Interviewer: The target is 5-hydroxyisourate hydrolase from Candidatus Kentron sp. LFY: MMNISVHILDMADGRGATEVPIRLEREISPGQSIVVFVGITLPDGRRMDLLPKKAPMGIYRMIIDSGAYFARRDIVARFPRILITFRADQDVNYHLPVYIGPHAFQTYRGS

The starting binder is a nanobody: EVQLVESGGGLVQAGGSLRLSCVASGIISYENLLAWYRQPPGNERDWVATIERGHSQYADSVKGRFTVSRDNAKNTLYLQMNSLEPEDTATYYCWDWDNNIWGQGTLVTVSS

Where do they meet?

Designer: Mainly along the target's strand from Val35 to Ile40, and at its Arg47 and the loop that follows, up to Lys53. Numbering runs sequentially along each chain, with no antibody scheme. Every structure and effect here is a prediction, and none rests on measured binding. Each mutant is compared with the reference, the best design so far.

Interviewer: What does D98W do in CDR3?

Designer: It brings a large predicted loss. The binder's Asp98 only grazes the target's Arg47, and with tryptophan no reliable pose emerges. A bulky ring may fit worse there than a small acid, though so faint a contact explains little.

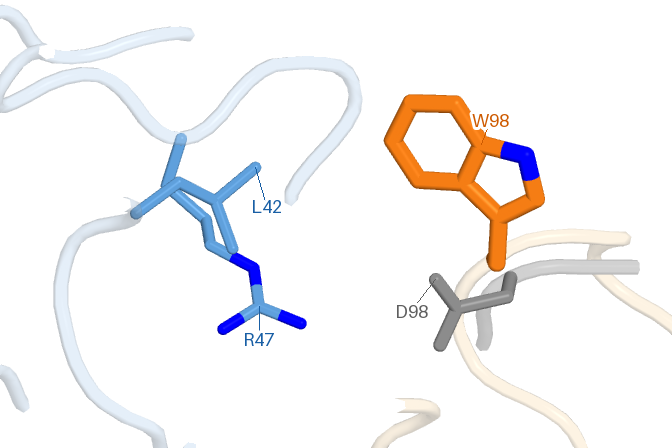
D98W laid onto the earlier pose near Leu42 and Arg47, with the old side chain gray, the new one orange and target residues blue. Here and below, any dashes link polar atoms that lie close in one sampled model; the description keeps to bonds found in a majority of the models.

Interviewer: And N100K, in the same loop?

Designer: That mutant is a better predicted binder and becomes the reference. Asn100 rests against the target's Lys53, whereas lysine hydrogen-bonds to the backbone of its Asp49, probably helped by its longer reach. The binder's Trp97 also picks up the target's Met48.

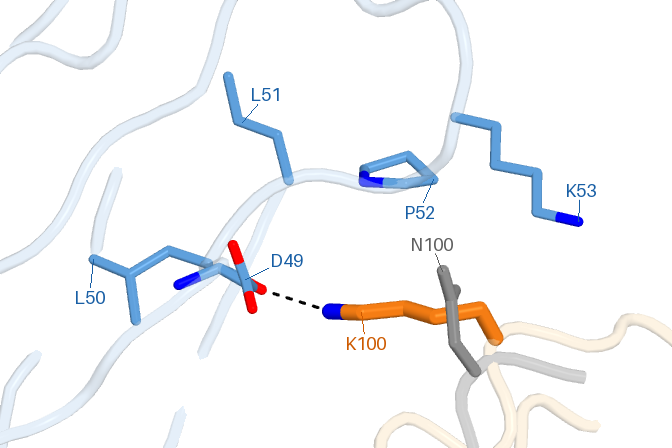
N100K beside the target's loop from Asp49 to Lys53.

Interviewer: What about T50I in CDR2?

Designer: The modelled interaction gets much weaker, with no dependable pose. Thr50 lies against the target's Val38 and hydrogen-bonds to its backbone. Isoleucine lacks the hydroxyl and is larger, and either difference could be responsible.

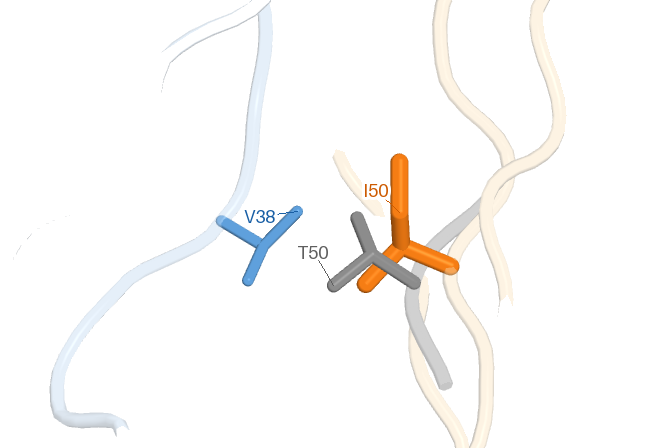
T50I with the target's Val38.

Interviewer: How does L33N fare in CDR1?

Designer: It is predicted to bind more tightly, so it is carried forward. Leucine's packing on the target's Phe37 gives way to a hydrogen bond with the Val38 backbone, suggesting that this strand welcomes a small polar partner. The binder's Arg53 and His55 also gain contacts with the target's Ile40 and Glu19 respectively, while its Glu44 and Trp97 lose some packing.

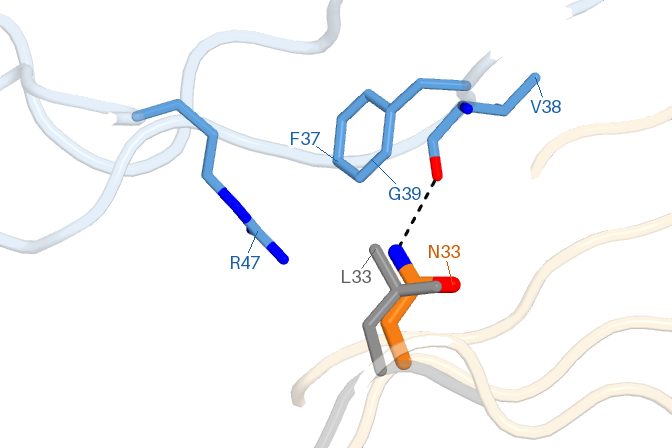
L33N among the target's Phe37, Val38, Gly39 and Arg47.

Interviewer: What happens with H55Y in CDR2?

Designer: Predicted binding hardly changes, and the reference stands. Like histidine, tyrosine hydrogen-bonds to the target's Glu19 and lies against Glu19 and Ile40. It also reaches the target's Arg72, but extra contacts need not bring a benefit.

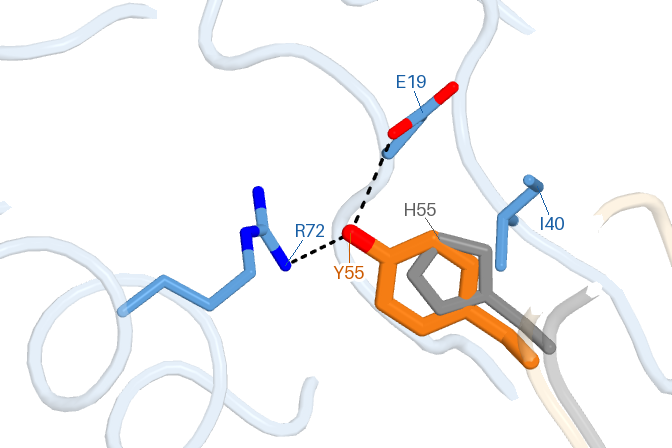
H55Y with the target's Glu19, Ile40 and Arg72.

Interviewer: And E31D in CDR1?

Designer: The prediction is about level, so Glu31 stays. Neither acid makes lasting contact with the target, which probably explains why shortening it matters little.

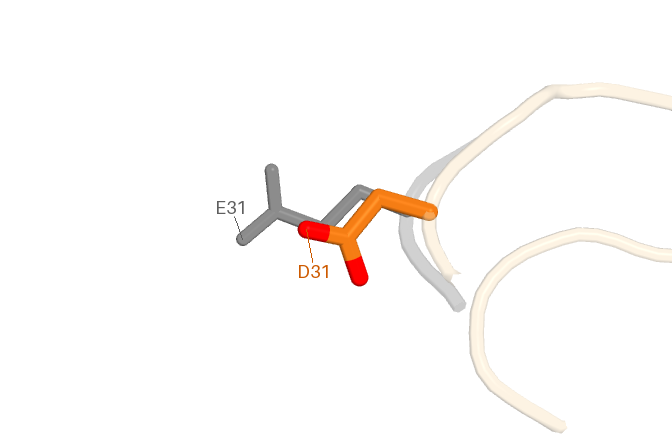
E31D, with no target residue near enough to draw.

Interviewer: Back at binder position 33, what does N33E give?

Designer: A far poorer predicted binder, without a credible pose. Asparagine can donate a hydrogen bond to the target's Val38 backbone, and glutamate cannot. Leucine cannot either, yet is tolerated, so the larger problem may be placing a charge against the strand.

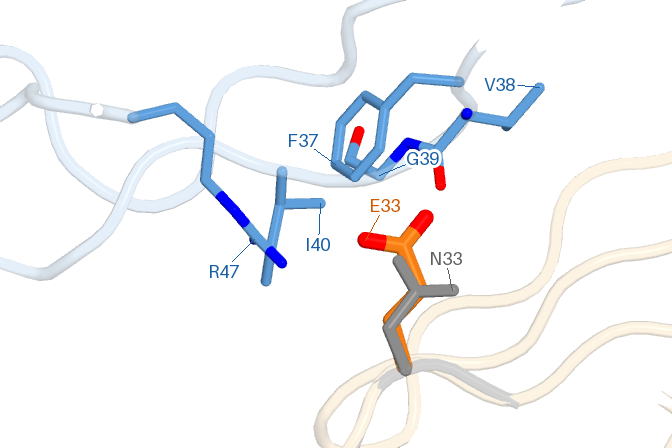
N33E laid onto the earlier pose, near the target's Phe37 to Ile40 and Arg47.

Interviewer: What about Q57F in CDR2?

Designer: This is a predicted gain, and the mutant is the new reference. Glutamine touches the target's Pro21 and Val38 and hydrogen-bonds to the Gly39 backbone. Phenylalanine gives up that bond but covers all three plus Ile40, a largely nonpolar patch that plausibly suits a ring. Elsewhere, the target's Asp49 gains a salt bridge from the binder's Lys100 and a backbone hydrogen bond from its Trp97.

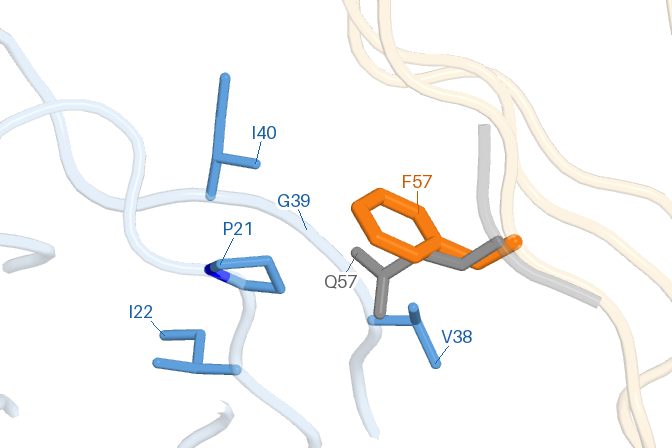
Q57F with the target's Pro21, Ile22, Val38, Gly39 and Ile40.

Interviewer: And F57I at that position?

Designer: The modelled interaction is about as strong, and phenylalanine is kept. Isoleucine covers only the target's Val38 and Gly39, and those two new bonds to Asp49 disappear, while the binder's Trp47 and His55 gain some packing. Hydrophobic character seems to matter more than the ring itself.

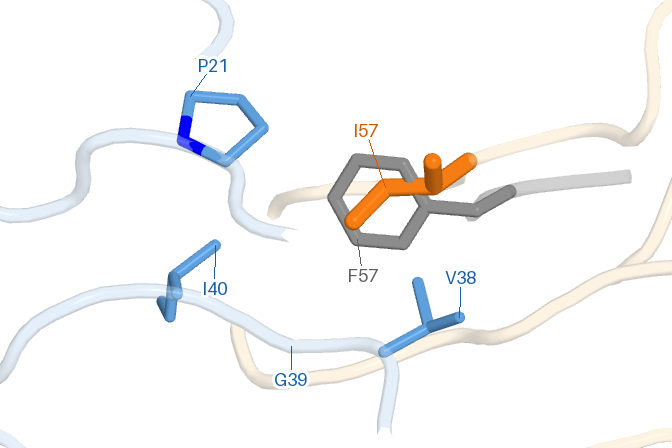
F57I with the target's Pro21, Val38, Gly39 and Ile40.

Interviewer: What does E52D do in CDR2?

Designer: The modelled interaction gets stronger, and this edit joins the reference. Both acids form a salt bridge with the target's Arg47 and a hydrogen bond to its Ile40 backbone, but aspartate sits against Gly39 instead of Ile40. The shorter side chain may let the binder settle more closely: its Tyr37 gains a hydrogen bond to the target's Val35 backbone, Trp95 meets Pro52 and Trp97 meets Arg47. Some contacts go, including the bond from the binder's His55 to Glu19.

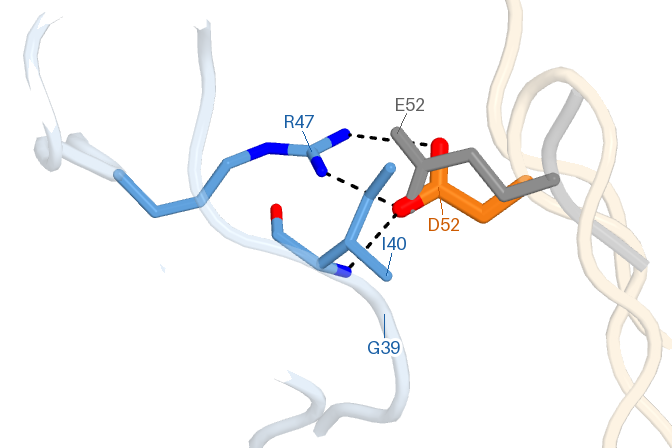
E52D with the target's Gly39, Ile40 and Arg47.

Interviewer: How does D52L compare?

Designer: It is predicted to bind much more weakly. Leucine is similar in size to aspartate and leans on the target's Ile40, but makes neither the salt bridge nor the backbone hydrogen bond. Nonpolar contact apparently cannot replace them.

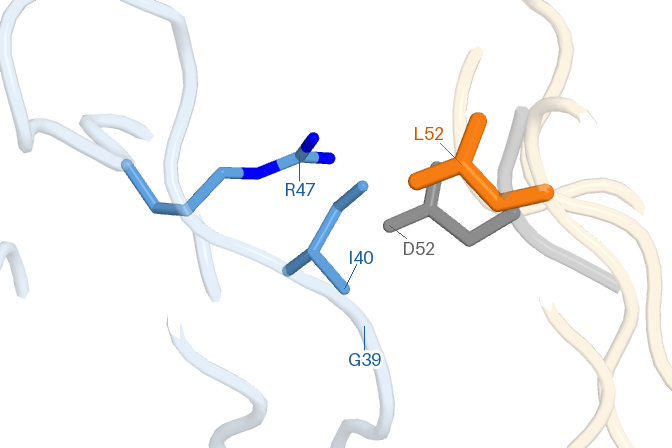
D52L beside the target's Gly39, Ile40 and Arg47.

Interviewer: And D52G?

Designer: A large predicted loss follows. Glycine scarcely reaches the target's Ile40, and both of aspartate's polar links vanish. The binder's Asp98 now pairs with the target's Arg47, but a salt bridge from there does not seem to compensate.

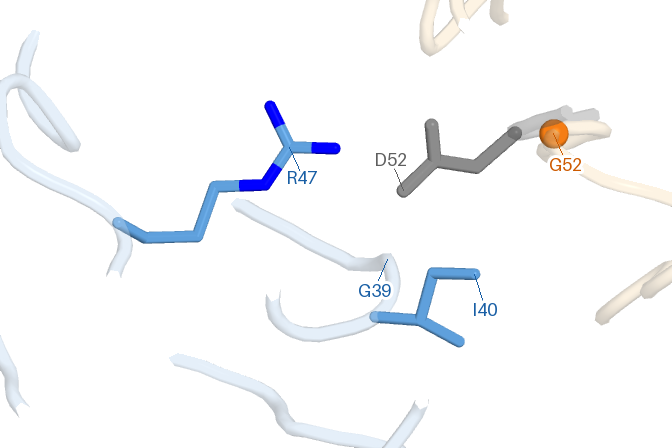
D52G near the target's Gly39, Ile40 and Arg47.

Interviewer: What comes of H55V?

Designer: There is no clear predicted change, so histidine remains. In this reference it only rests on the target's Ile40, which valine just brushes. The binder's Lys100 also loses a hydrogen bond to the target's Leu51 backbone. With tyrosine and valine both tolerated, position 55 appears to contribute little.

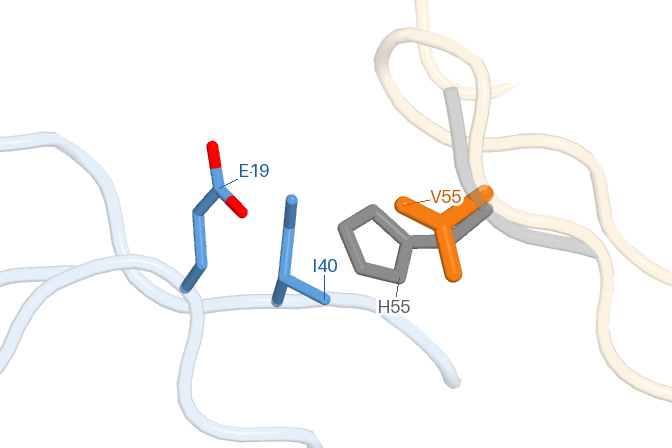
H55V with the target's Glu19 and Ile40.

Interviewer: What about D52S?

Designer: It is a much poorer predicted binder. Serine touches the target's Ile40 but, despite its hydroxyl, keeps neither polar link. As with leucine and glycine, the binder's Trp97 also loses its contact with the target's Arg47 and its bond to the Leu50 backbone. The acid at 52 may therefore help seat CDR3 too.

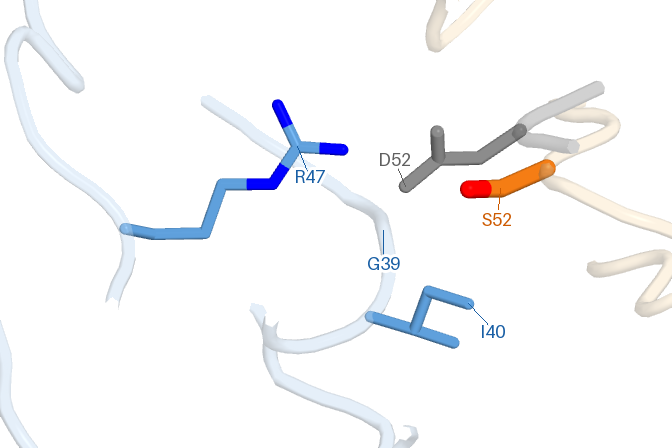
D52S with the target's Gly39, Ile40 and Arg47.

Interviewer: And N33R in CDR1?

Designer: The modelled interaction weakens sharply. Arginine gives up the hydrogen bond to the target's Val38 backbone and lies against Phe37 and Arg47, bringing two positive charges together. Repulsion is plausible, but glutamate also fares badly, so the position may simply disfavor long, charged side chains.

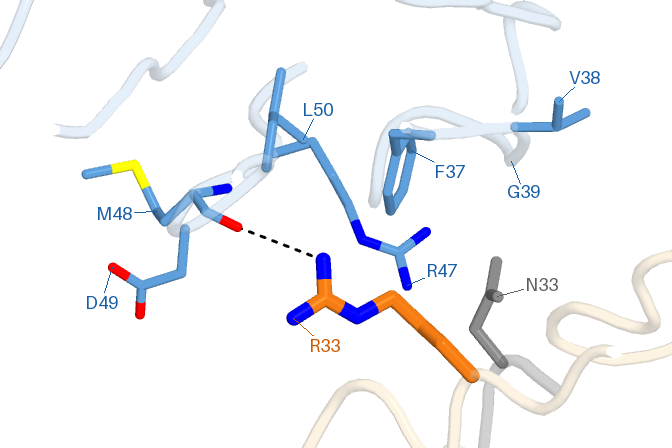
N33R among the target's Phe37 to Gly39 and Arg47 to Leu50.

Interviewer: What does G54S do in CDR2?

Designer: Predicted binding is essentially unchanged, and glycine stays. Neither residue engages the target steadily, and the loop seems to accommodate the small side chain.

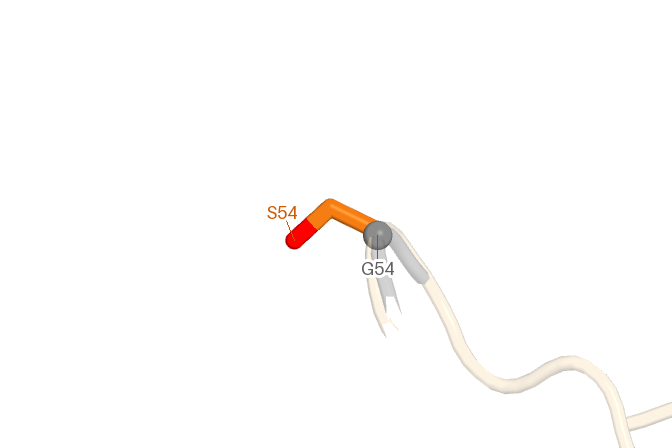
G54S, with no target residue within drawing range.

Interviewer: Which design is best overall?

Designer: The one carrying L33N/E52D/Q57F/N100K, a far better predicted binder than the start, with a confidently modelled interface: EVQLVESGGGLVQAGGSLRLSCVASGIISYENNLAWYRQPPGNERDWVATIDRGHSFYADSVKGRFTVSRDNAKNTLYLQMNSLEPEDTATYYCWDWDNKIWGQGTLVTVSS

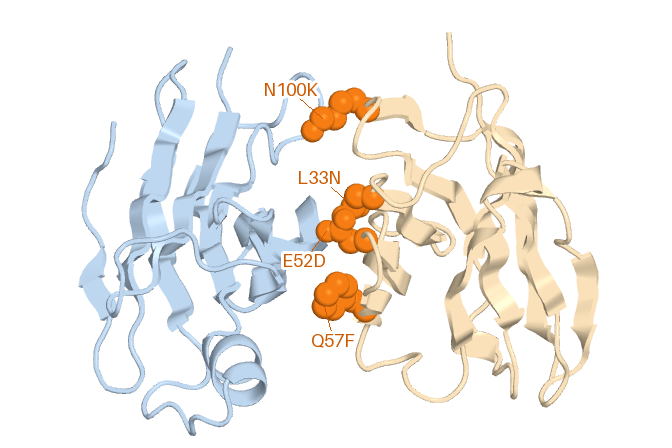
The final complex, with the target pale blue, the binder pale orange and the side chains that differ from the start as orange spheres.

Interviewer: So what does this target want from a binder?

Designer: The predictions favor polar partners for its strand backbone, with hydrophobic cover alongside. On the binder, that means an acid at 52, preferably aspartate, linking the target's Ile40 backbone and Arg47. It means a small neutral asparagine at 33 for the Val38 backbone, threonine at 50 against Val38, and phenylalanine or isoleucine at 57 over Val38 and Gly39. Lysine at 100 suits the backbone of the target's Asp49 loop.

The binder's Tyr37 and Trp47 also hold the strand, Arg53 covers Ile40 and Leu42, and Trp95 and Trp97 meet the loop, though none of these is varied. Positions 31, 54 and 55 tolerate the edits tried, with no predicted gain. The predictions argue against removing the acid at 52, putting a long charged residue at 33, or introducing isoleucine at 50 or tryptophan at 98.